Student: The target is a carboxymuconolactone decarboxylase-like domain-containing protein, with this sequence: MTRVPLIKKQDLPQEKQHLYESISSSREHVARPFEALLNSPDVASKVAMLGEQLRYLSPTISPEIREIITLTIAKVFNCQYVWTHHCETAKEIGLRTEVIEAIKKGGPPRRLMPKEAVFIQFTKEILEEKAVRSPTYAAVEHLLGQQATVDLIVSIGYYTMMCISINALDLELEEGIEPIPLNDED

The starting minibinder is: MEFSPEVQQMIDVQADYIADNPEGDPELLEVLEEIAELTKAMLRAEGQNLTLDEIYEYARRRAAER

Tutor: All structures and binding changes here are computed by a model that judges predicted interfaces, and none is measured.

Student: What does Val7Ile do in the binder's first helix?

Tutor: Predicted binding stays about the same. Valine only grazes target Pro135, while the longer isoleucine rests against it, apparently to little effect. The starting sequence remains our working design.

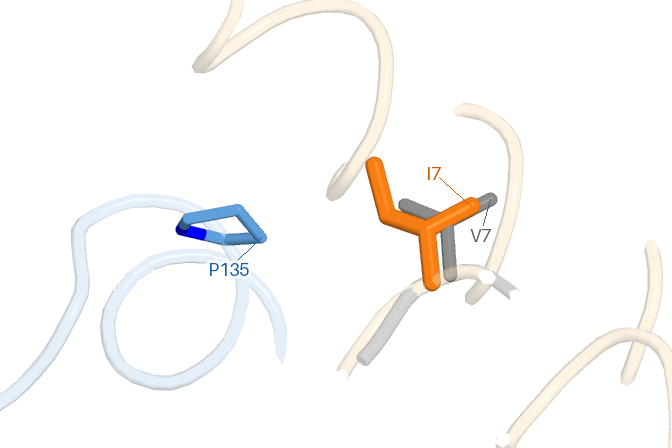
Val7Ile is shown beside target Pro135, with the old side chain gray, the new one orange and the target blue. Each close-up shows one of several predicted models, with close polar atoms joined by dashes; the text counts only contacts that most of the models share.

Student: How about Ala41Thr, in the second helix?

Tutor: It leaves predicted binding essentially unchanged. Alanine lies against target His142, and threonine also reaches target Ala138. Elsewhere, binder Arg66 no longer sits near the like-charged target Arg110. These shifts bring no clear benefit, so Ala41 stays.

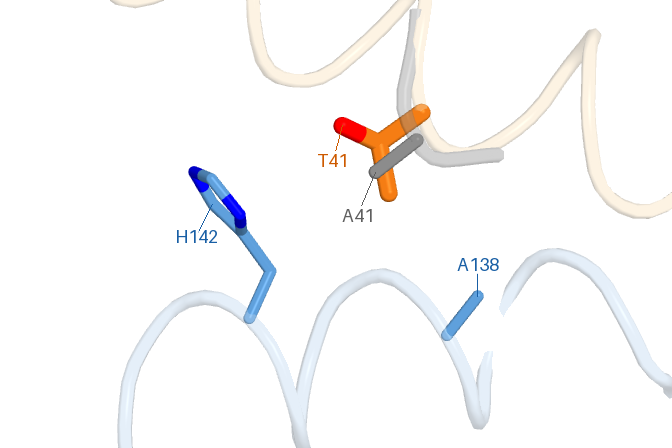
Ala41Thr is shown with target Ala138 and His142.

Student: And Ile35Ala, on the same helix?

Tutor: That is predicted to boost binding greatly. Both side chains touch target Pro114, but with alanine, binder Val13 and Val31 also meet that proline. The bulky isoleucine probably holds its neighbours away, whereas a methyl group lets them close around the ring. This candidate becomes the working design.

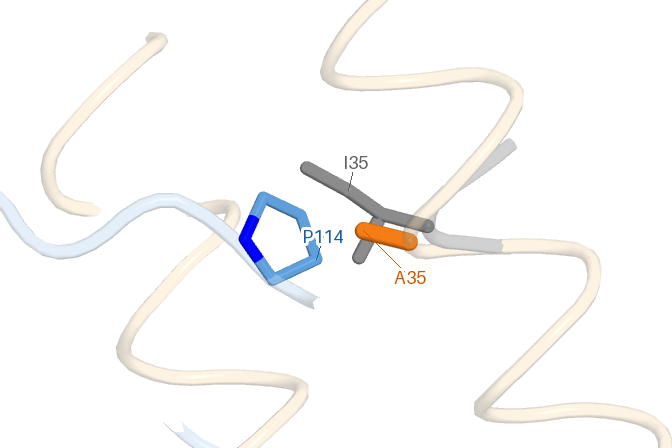
Ile35Ala is shown next to target Pro114.

Student: What happens with Gln9Leu in the first helix?

Tutor: Binding is predicted to hold roughly steady. Glutamine skims target Pro109, Ala117 and Gln121, and leucine makes firmer contact with Pro109 and Gln121. Closer packing here seems to add little, and we retain Gln9.

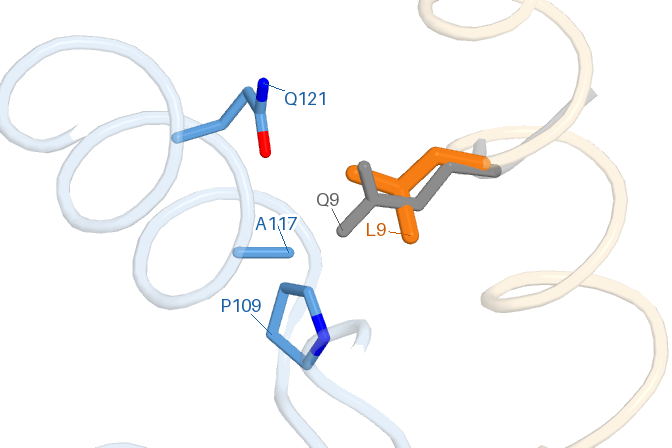
Gln9Leu appears with target Pro109, Ala117 and Gln121.

Student: What about Val31Ile in the second helix?

Tutor: No real change in binding is predicted. Isoleucine keeps valine's contact with target Pro114 and adds target Met113, while binder Tyr17 gains a hydrogen bond to the backbone of target Leu112. Despite those additions, the working design keeps Val31.

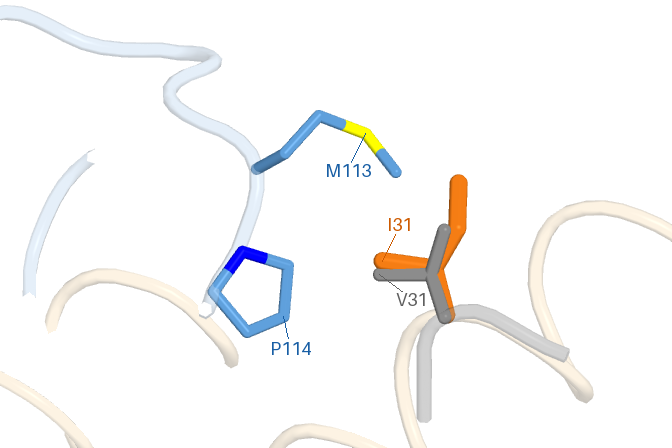
Val31Ile is drawn with target Met113 and Pro114.

Student: How does Tyr17Arg, in the first helix, fare?

Tutor: Its predicted binding is about level with the working design's. Tyrosine leans on target Met113; arginine gives that up and sits near the positively charged target Arg96. That looks unfavorable, so the contacts don't explain the result. Tyr17 stays.

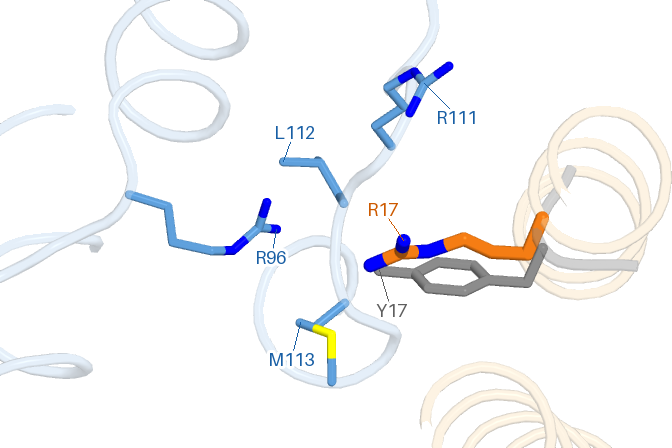
Tyr17Arg is shown among target Arg96, Arg111, Leu112 and Met113.

Student: What does Ala35Trp do?

Tutor: It is predicted to impair binding. Tryptophan touches target Met113 as well as Pro114, but binder Met10, Val13 and Val31 all lose contact with Pro114. As with isoleucine here, a large side chain seems to keep its neighbours off the proline. We keep Ala35.

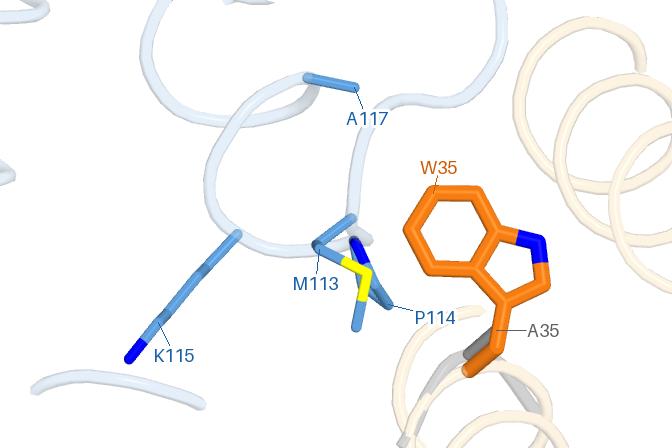
Ala35Trp appears with target Met113, Pro114, Lys115 and Ala117.

Student: And Ala41Ile?

Tutor: This mutation is predicted to improve binding, and it joins the working design. Isoleucine spans target Ala138 and His142, where alanine meets only the histidine, although binder Leu38 loses its His142 contact. Threonine reaches the same residues in the starting design without benefit, so the larger nonpolar surface may be what counts.

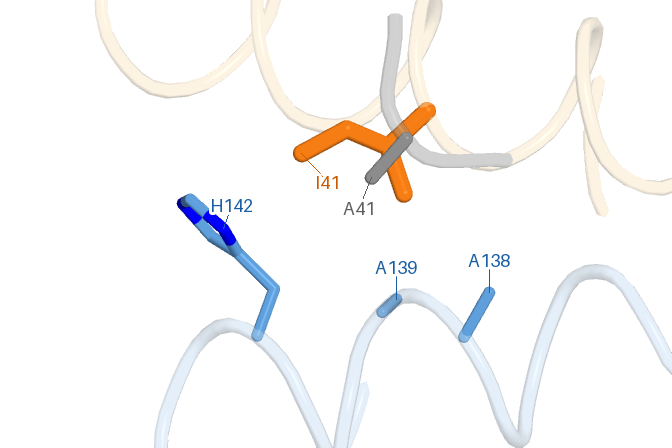
Ala41Ile is drawn beside target Ala138, Ala139 and His142.

Student: What comes of combining Val7Ile+Val31Ile?

Tutor: Together they are predicted to boost binding, and both are carried forward. Val7 has no lasting target contact in the working design, whereas Ile7 reaches target Pro135. Position 31 touches target Met113 and Pro114 before and after. Each mutation alone is neutral in an earlier background, so small packing gains may add up, or the intervening changes may matter. Neither can take the credit alone.

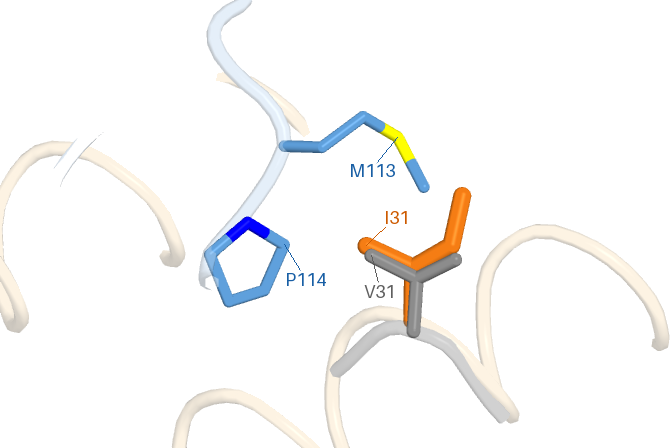
Val31Ile, one mutation of the pair, is shown with target Met113 and Pro114.

Student: What about Ile31Trp?

Tutor: Expect it to diminish binding sharply. Tryptophan retains the contacts with target Met113 and Pro114, touches target Leu112 and hydrogen-bonds to its backbone. Binder Val13 gains target Pro109, but binder Tyr17 stops packing against Leu112. The large ring may crowd this target loop and displace the tyrosine, though the contacts hardly explain so large a drop. Ile31 stays.

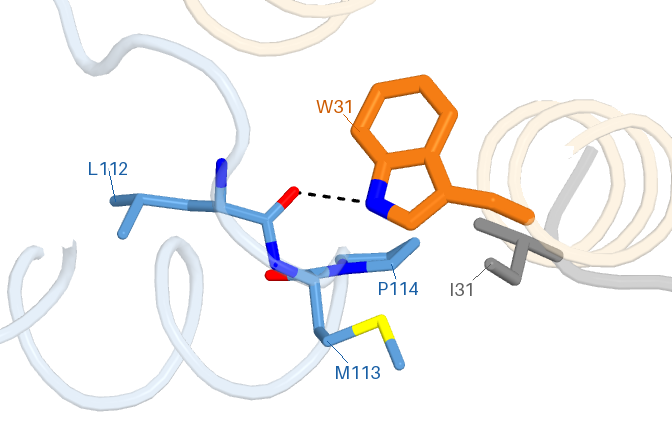
Ile31Trp is shown against target Leu112, Met113 and Pro114.

Student: How does Glu6Arg+Ile41Arg do, with a mutation in each helix?

Tutor: The pair is predicted to impair binding severely and is set aside. Binder Glu6 forms a salt bridge with target Arg133, despite lying near target Glu125. Arg6 instead pairs with target Glu125 and Glu129 but faces Arg133's like charge. Binder Arg41 hydrogen-bonds to target His142 while giving up Ala138. Binder Ile7 also leaves target Pro135, although binder Ala45 gains it and Met10 reaches target Val118. Charge repulsion or lost nonpolar packing could be responsible; this candidate cannot separate them.

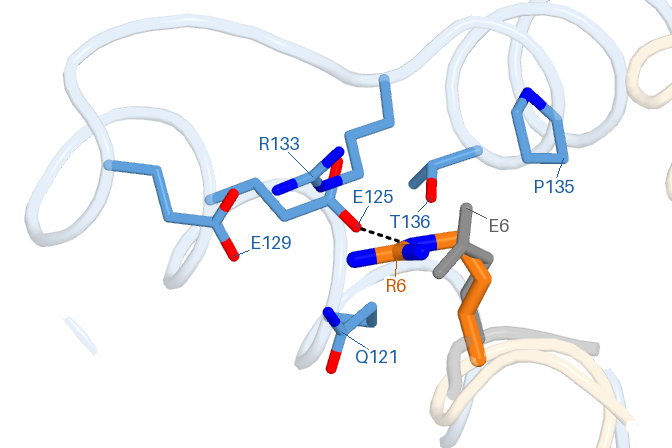
Glu6Arg is drawn with nearby target residues, including Glu125, Glu129, Arg133 and Pro135.

Student: And Met10Phe+Leu38Tyr?

Tutor: They are predicted to diminish binding greatly, so neither is kept. In the first helix, phenylalanine extends methionine's contact with target Pro114 to Ala117 and Val118. In the second, tyrosine holds on to target Pro114 and Leu143 but loses Ala139, as does binder Met42. Rigid aromatic rings may fit poorly between these target helices, though either mutation could dominate.

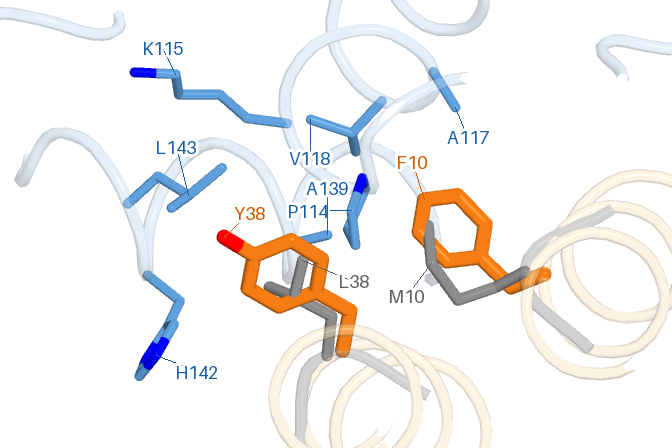
Met10Phe+Leu38Tyr appears with target residues including Pro114, Ala117, Val118, Ala139 and Leu143.

Student: What does Tyr17Gln+Arg66Asp do?

Tutor: This candidate is predicted to impair binding. Binder Tyr17 lies against target Arg111 and Leu112 and hydrogen-bonds to their backbone, whereas glutamine merely brushes Leu112. At the binder's tail, aspartate removes the like-charge encounter with target Arg110 but finds no stable partner. Losing the tyrosine's hold is a plausible cause, but it isn't isolated, and arginine is tolerated there in an earlier design where tyrosine has different contacts. The working design stands.

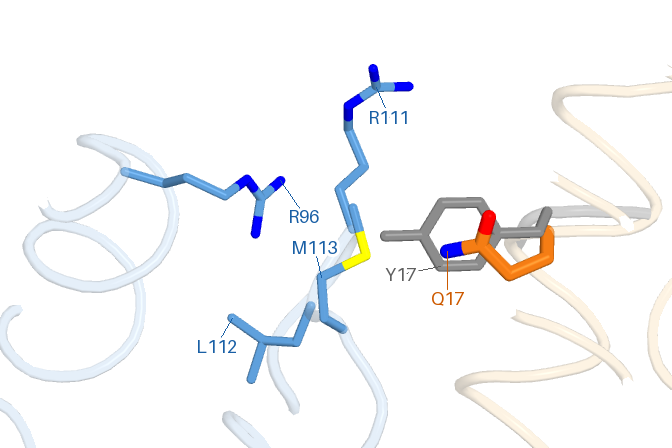
Tyr17Gln is shown with target Arg96, Arg111, Leu112 and Met113.

Student: What about Ile31Trp+Met42Gln, both in the second helix?

Tutor: It is predicted to diminish binding steeply, and we keep neither mutation. Trp31 again bonds to the backbone of target Leu112, and Gln42 puts a polar group where methionine meets target Pro135 and Ala139. Binder Glu6 and Ile7 lose target Pro135, and binder Met10 loses target Pro114, despite gains by binder Val13 and Ala45. Since Ile31Trp alone carries a large predicted penalty, glutamine's share is unclear.

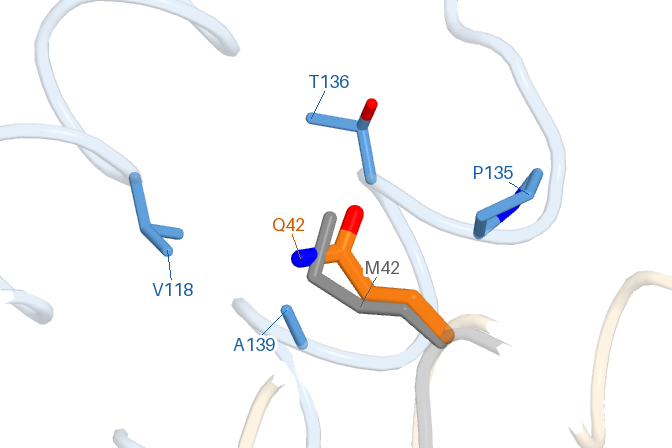
Met42Gln is drawn among target Val118, Pro135, Thr136 and Ala139.

Student: And Leu32Gln, in the second helix?

Tutor: It is predicted to improve binding and enters the working design. Neither leucine nor glutamine makes sustained contact with the target, so the contacts offer no explanation.

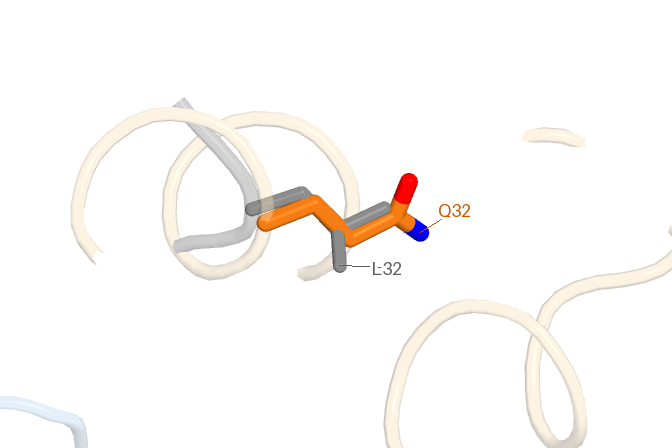
Leu32Gln is shown with no target residue near enough to draw.

Student: Which design comes out best overall?

Tutor: The one carrying Val7Ile+Val31Ile+Leu32Gln+Ile35Ala+Ala41Ile. It is predicted to bind far better than the start, with a confidently modelled interface. Its sequence is: MEFSPEIQQMIDVQADYIADNPEGDPELLEIQEEAAELTKIMLRAEGQNLTLDEIYEYARRRAAER

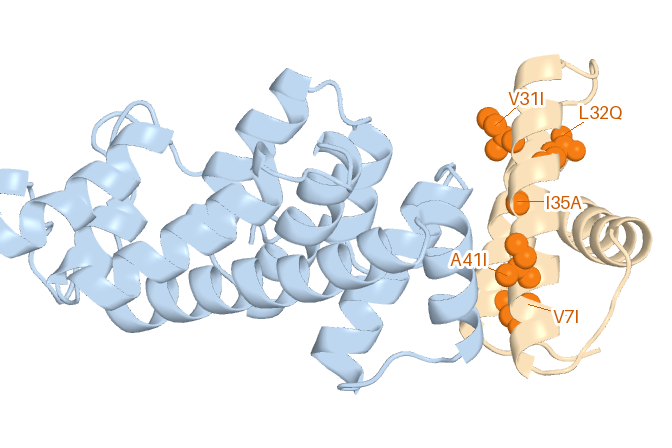
The whole complex shows the target in pale blue, the binder in pale orange and the side chains that differ from the start as orange spheres.

Student: So what does this target want from a binder?

Tutor: The predictions favor a snug, mostly nonpolar cradle around target Pro114, with a small Ala35 leaving room for binder Met10, Val13, Ile31 and Leu38. They also favor medium-sized hydrophobic side chains along the target helix bearing Pro135, Ala138, Ala139 and His142, supplied by binder Ile7, Ile41 and Met42.

Around these patches, the best design keeps binder Tyr17 bonded to the target loop's backbone, with the acidic binder residues Glu6 and Asp20 facing target Arg133 and Arg111, although their individual worth is not established. Glutamine is favored over leucine at binder position 32, off the interface.

The predictions argue against bulk at binder position 35 and tryptophan at 31. They also disfavor, at least as pairs, aromatics at 10 and 38 and arginines at 6 and 41. A side chain that gains contacts of its own can still impair predicted binding, apparently by costing its neighbours theirs.